Researcher: A phenylalanine beside an arginine, on a strand of bacterial 3-aminobutyryl-CoA ammonia lyase, marks the site for this 91-residue minibinder.

Target: MAPRRYQVTHRVRMGQSDAHYDGDLVDGARILALFGDVATDLLIQSDGDEGLFRAYASVEFLAPVRAGDFLEVEGEITRFGKSSREMRFEARKVIEAERGSDPPGRARVLKRPILVCRAVGTCVVLGGGKRSKSELCRKKY

Starting binder: GEEIVEEILDDLLMYLNIEEPSVELVAELSADEQSYRLEDEEENEVYNVDLVFRPGYIEVYVTNDETGYRLRADAFRDPEGDVDLDIIEVN

This is the structural model for those sequences.
Amino acid sequence: MAPRRYQVTHRVRMGQSDAHYDGDLVDGARILALFGDVATDLLIQSDGDEGLFRAYASVEFLAPVRAGDFLEVEGEITRFGKSSREMRFEARKVIEAERGSDPPGRARVLKRPILVCRAVGTCVVLGGGKRSKSELCRKKY
Amino acid sequence: GEEIVEEILDDLLMYLNIEEPSVELVAELSADEQSYRLEDEEENEVYNVDLVFRPGYIEVYVTNDETGYRLRADAFRDPEGDVDLDIIEVN
Repeated sequence: MAPRRYQVTHRVRMGQSDAHYDGDLVDGARILALFGDVATDLLIQSDGDEGLFRAYASVEFLAPVRAGDFLEVEGEITRFGKSSREMRFEARKVIEAERGSDPPGRARVLKRPILVCRAVGTCVVLGGGKRSKSELCRKKY
Repeated sequence: GEEIVEEILDDLLMYLNIEEPSVELVAELSADEQSYRLEDEEENEVYNVDLVFRPGYIEVYVTNDETGYRLRADAFRDPEGDVDLDIIEVN
């Protein structure tokens, strides 16, 4: 059947309500919230359960994000354990709003997306999510 | 014994989302190399699993010759003693 690869991409527009700083800057916490949404999507695909986000091993904010930008937010399961799922996340700006344009509202589709945030995190599936095959098929005494 | 192999295969069955598996040892090519066949009877998929034992970890190669699927991973025990698969490549 189709290859078993746990990878998803969400496209999200940054609205004015996401901007918290001068210059319409979007807080890094908003990007981490988007990684959380991607992680949940991945856990549902791998385990049929929303799971819990446990911790980030690393987070790097590499470029500014502003209201009006569009991000593509990617995640992939890179380490698969009994109840743990380690994931790599990347957010890339694919559309950049033109600040101060006349008329207002102009934006540019970027030919080369800009990596704005990269992270590695771990989620857990408590209570097993799906039933383990060893519980069903390999019950031992 | 063969506890780590069973744990690797369990992790793979979960990763591949195989609910009705059939697992068979196909070959013990050497002291350091074993081959298994995993069948997903519901989806009619067959996976070949080659395990290569290394100091401190096990190389895992999964293929489905019919679909061209390939997965490459390293298996190791984490600090709590559970087996993890580091997914290196999937096509």

How do they meet?

Modeller: Structures and binding changes here all come from prediction, not measurement. The binder's last strand pairs with the target's T78 and F80, while its F76, D84 and D86 meet the target's R79. Y15, on the binder's helix, lies against the target's R4, Y6 and F80. This design is the first baseline, and replacements always refer to the binder.

Researcher: Suppose E45A+Y69L+L85F+V90A were introduced. What would happen to binding?

Modeller: It would probably weaken sharply. F85 adds contact with the target's F80, but A45 and L69 cannot make their predecessors' hydrogen bonds to the target backbone at M1 and R4. The blame cannot be apportioned.

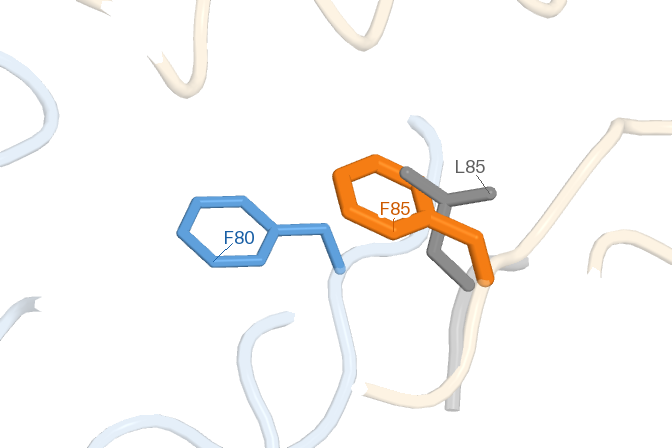
L85F beside the target's F80, with the old side chain gray, the new one orange and target residues blue. Dashes in these pictures mark polar contacts in a single prediction; the text follows the consensus of the predictions, so the two can differ.

Researcher: Does E6Q+P21E+D84E+I87V make it bind better?

Modeller: No, predicted binding is far worse. E84 reaches the target's G81 and V87 preserves strand pairing, but E21 gives up proline's contact with the target's C137. The binder's M14 also leaves the target's F80.

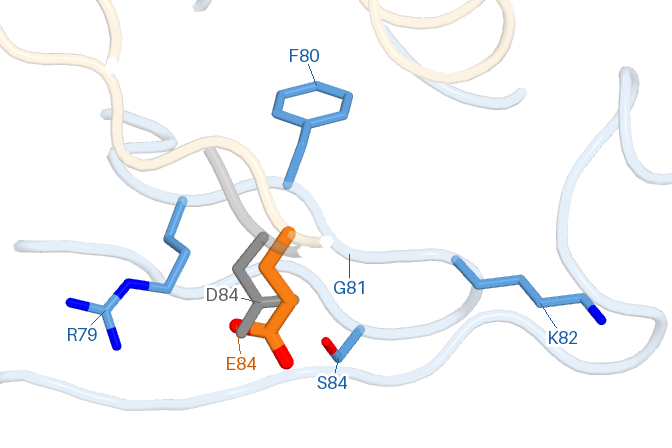
D84E with the target's R79, F80, G81, K82 and S84.

Researcher: Before I order Y15W+N91L, does it hurt binding?

Modeller: No, it is predicted to be essentially neutral, so the baseline stays. W15 retains tyrosine's contacts, including a hydrogen bond to the target's R4 backbone, and adds the target's I77. Another aromatic hydrogen-bond donor seems acceptable. Position 91 only grazes the target either way.

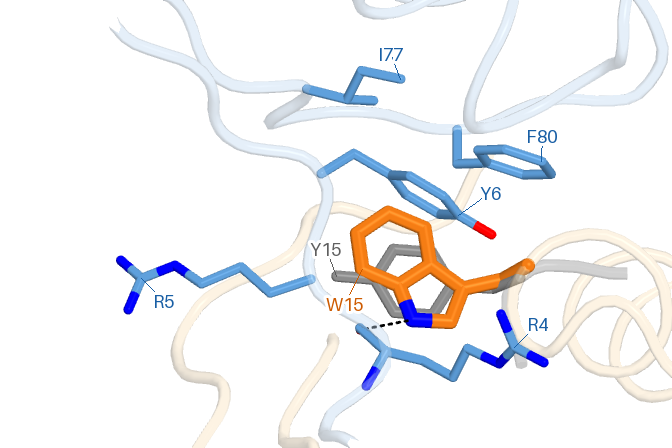
Y15W among the target's R4, R5, Y6, I77 and F80.

Researcher: What would happen with D11L+T67S+Y69D+D84N?

Modeller: Binding would likely improve, making this the baseline. On the helix, L11 settles against the target's G81, which aspartate only brushed, plausibly because leucine is easier to bury. N84 stays against the target's R79. D69 trades the target's P3 and R4 for A2, while the binder's L16, L71 and V90 gather around P3. Some contacts with the target's R4 and F80 go, and no replacement earns sole credit.

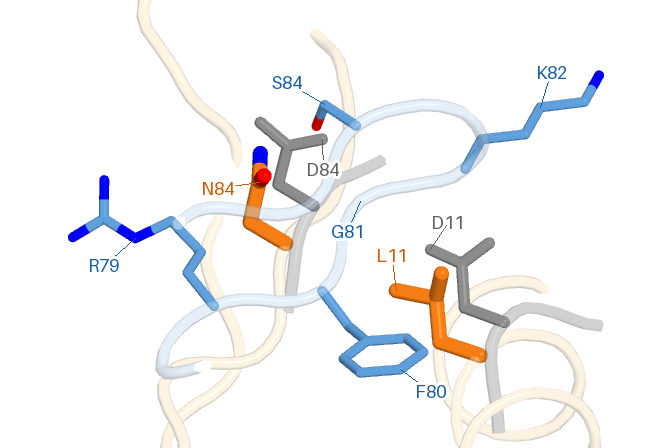
D84N and D11L near the target's R79, F80, G81, K82 and S84.

Researcher: Does binding go up with E19Q+A31P+D69Y+E89S?

Modeller: No, it is expected to stay about the same, and the baseline holds. Y69 recovers its hydrogen bond to the target's R4 backbone, but the binder shifts and loses the cluster around the target's P3. Those effects may cancel.

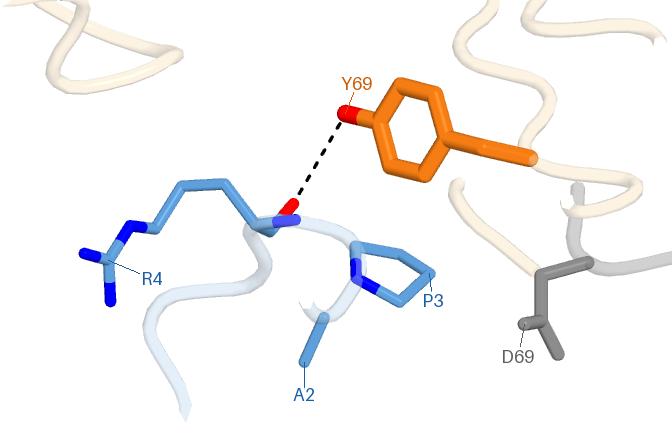
D69Y beside the target's A2, P3 and R4.

Researcher: Would L11Q+E89L hurt?

Modeller: Yes, predicted binding suffers. Polar Q11 only skims the target's G81, where leucine sat snugly, and L89 finds no lasting partner. That fits a nonpolar preference at position 11, without isolating it.

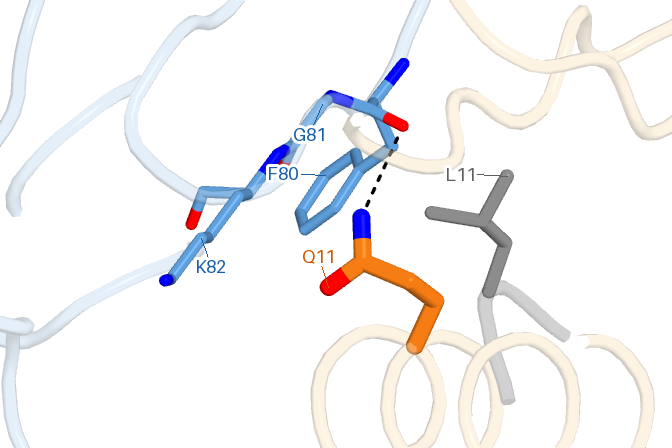
L11Q near the target's F80, G81 and K82.

Researcher: Suppose we introduce E19Q+D86A?

Modeller: Binding would probably weaken. Alanine removes the last strand's salt bridge to the target's R79. That is the likelier cause, since loop position 19 hardly meets the target's K133 with either side chain.

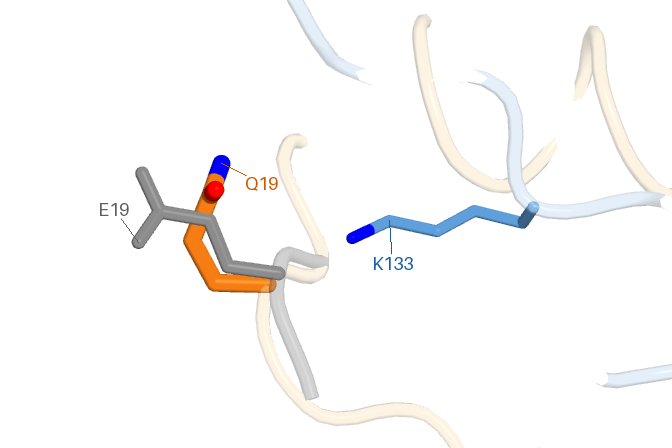
E19Q near the target's K133, with the old binder laid onto the new pose.

Researcher: Is Y15E+E19R a better binder?

Modeller: No, it is predicted to bind far worse. E15 keeps its backbone bond to the target's Y6 and still touches F80, but loses the ring's packing against Y6 and the hydrogen bond to R4. A charge probably suits this aromatic patch poorly. R19 makes no stable contact.

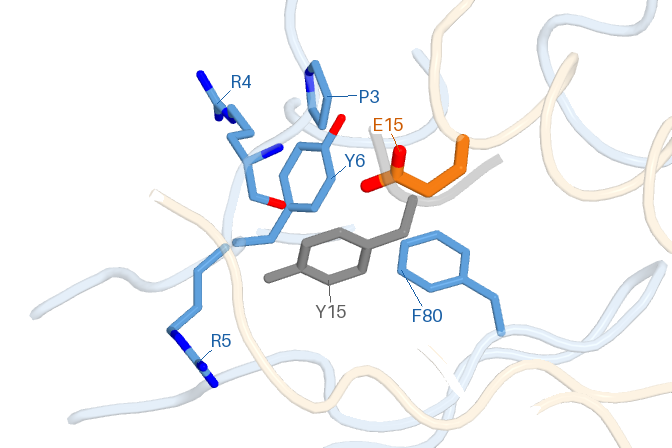
Y15E among the target's P3, R4, R5, Y6 and F80.

Researcher: Before F76Y+V83E+D86E+I87V goes on the order sheet, does it cost anything?

Modeller: Yes, a great deal of predicted binding. Y76 gains a hydrogen bond to the target's R79, but the longer E86 loses the salt bridge, suggesting geometry matters alongside charge. The smaller V87 still pairs with the target's T78 but no longer nestles against it.

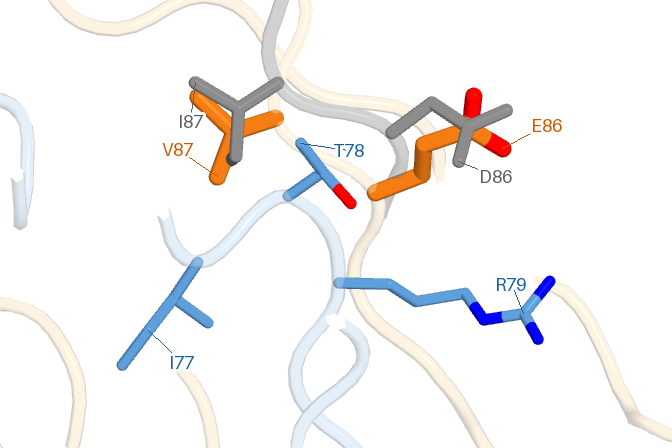
I87V and D86E along the target's I77, T78 and R79.

Researcher: What would Y47F+V83M do?

Modeller: Probably little at all, so the baseline stands. Without its hydroxyl, F47 exchanges a hydrogen bond to the target's M1 backbone for contact with P3, perhaps an even trade. Position 83 remains peripheral.

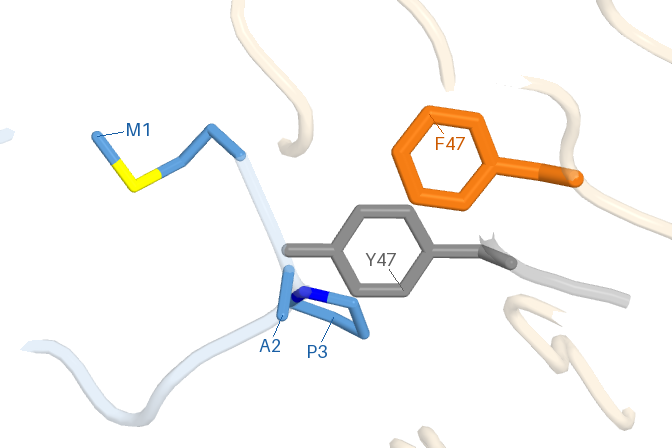
Y47F beside the target's M1, A2 and P3.

Researcher: Does R37M+D69Y+N84D+I87P help?

Modeller: No, computed binding falls steeply. Proline lacks a backbone NH, and P87 loses the strand pairing with the target's T78, a likely cause. The binder also shifts and releases the target's P3, although D84 stays against R79.

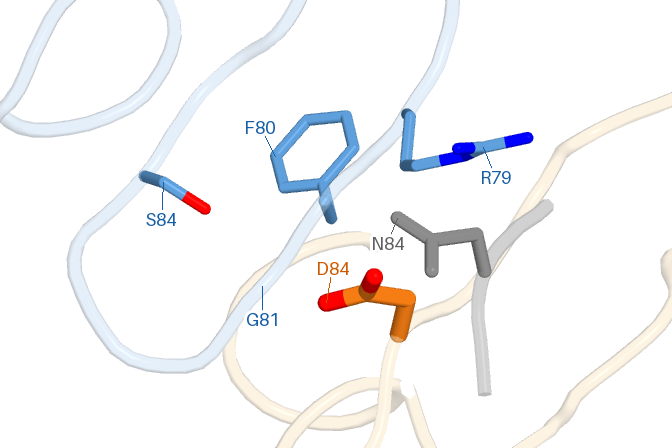
N84D near the target's R79, F80, G81 and S84.

Researcher: Is there any harm in ordering L16E+E66K?

Modeller: No, it is predicted to help, and becomes the baseline. E16, at the helix end, keeps leucine's contact with the target's P3 and adds backbone and side-chain hydrogen bonds with R4. The pose shifts, returning the binder's M14 to the target's F80 and Y15 to R4. K66 has no steady partner, so E16 is the likelier contributor.

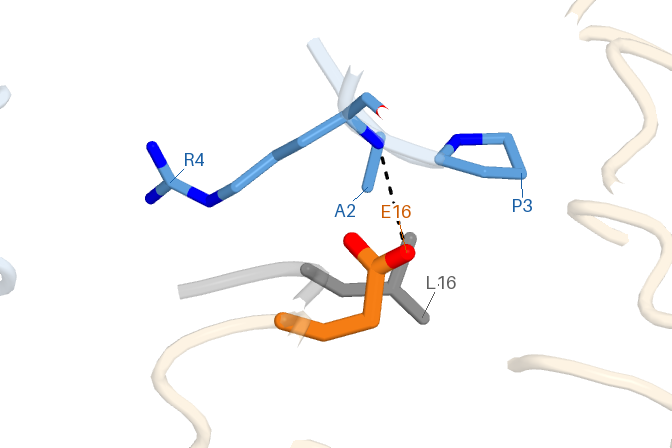
L16E beside the target's A2, P3 and R4.

Researcher: Suppose Y15D+E16Q+N17Q+E43D came next?

Modeller: Binding would likely drop a long way. Q17 gains hydrogen bonds to the target's R4, Y6, Q45 and S46. But Q16 loses its own backbone's bond to the target's R4, and D15 gives up the ring's contacts with R4 and Y6. The new bonds apparently cannot compensate.

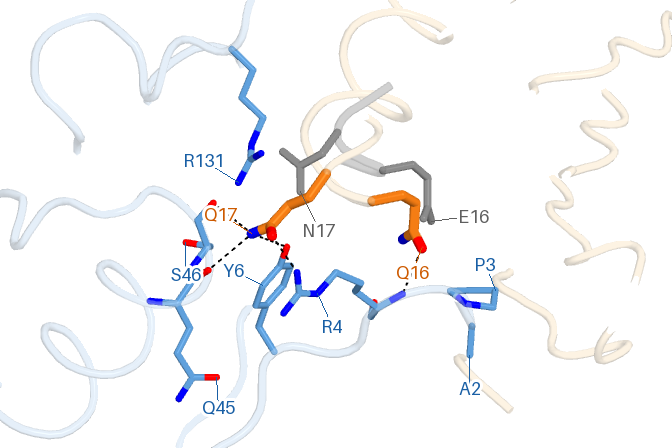
N17Q and E16Q with the target's A2, P3, R4, Y6, Q45, S46 and R131.

Researcher: Does D69E+F76W improve binding?

Modeller: No, the prediction is worse. E69 moves closer to the target's A2 and P3, and W76 still meets R79. However, the binder's M14 leaves the target's F80, and its E16 loses a hydrogen bond to R4. The larger side chains may disturb the fit.

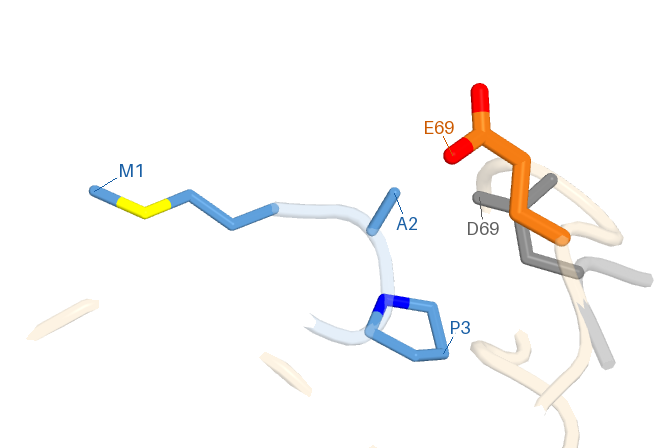
D69E near the target's M1, A2 and P3.

Researcher: Would Y15L+F76D hurt?

Modeller: Yes, predicted binding suffers badly. D76 replaces ring contact with a salt bridge to the target's R79. L15 touches the target's F80 but loses tyrosine's side-chain hold on R4 and Y6, so being nonpolar seems insufficient there.

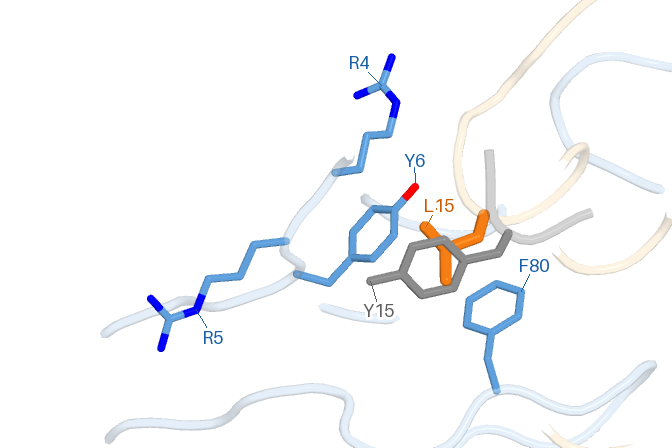
Y15L among the target's R4, R5, Y6 and F80.

Researcher: What would happen with D69Y+I87L?

Modeller: Binding would probably weaken. L87 keeps the strand pairing and adds the target's I77, while Y69 leans on R4. But the binder shifts, and its E16 and L71 leave the target's P3. Each return to Y69 accompanies lost P3 contacts, suggesting the ring competes with that arrangement.

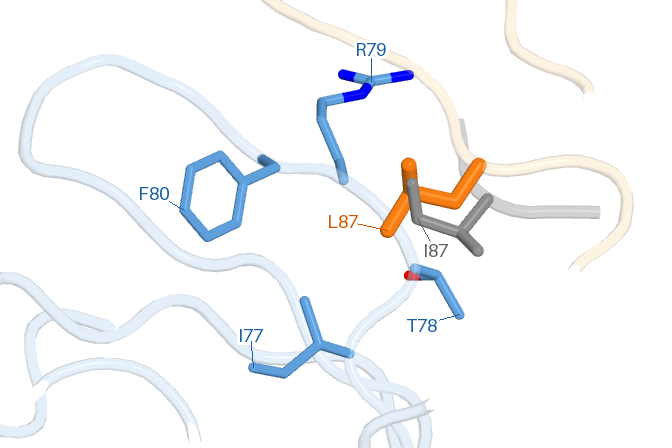
I87L along the target's I77, T78, R79 and F80.

Researcher: Which design comes out best?

Modeller: The one carrying D11L+T67S+Y69D+D84N and L16E+E66K. Its predicted binding is far better than the start's, with a confidently modelled interface.

Final binder: GEEIVEEILDLLLMYENIEEPSVELVAELSADEQSYRLEDEEENEVYNVDLVFRPGYIEVYVTNDKSGDRLRADAFRDPEGDVNLDIIEVN

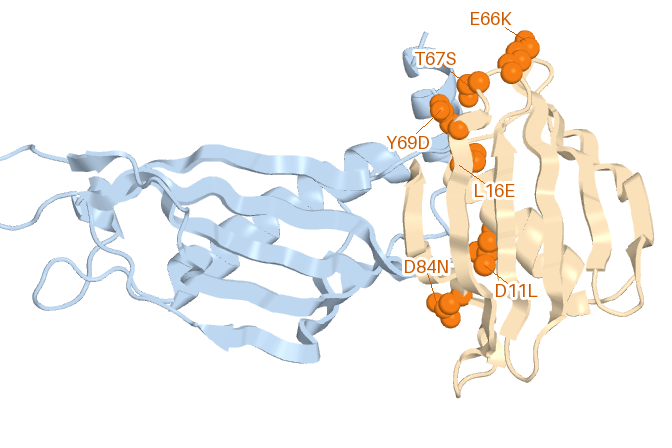
The final complex, target pale blue and binder pale orange, with side chains that differ from the start as orange spheres.

Researcher: So what does this target want?

Modeller: The predictions favor an aromatic hydrogen-bond donor at binder position 15, tyrosine or tryptophan, spanning the target's R4, Y6 and F80. They also favor strand pairing through binder positions 85 and 87, with isoleucine against the target's T78, and the binder's D86 and F76 engaging R79. On the helix, they favor leucine at 11 against the target's G81 and glutamate at 16 bonding to R4. A short side chain at 69 appears to leave the target's P3 accessible to the binder's E16, L71 and V90.

They argue against acids or leucine at 15, proline in the pairing strand, and losing the salt bridge at 86, even in exchange for new polar contacts. Since replacements always come in groups, each individual preference remains an inference.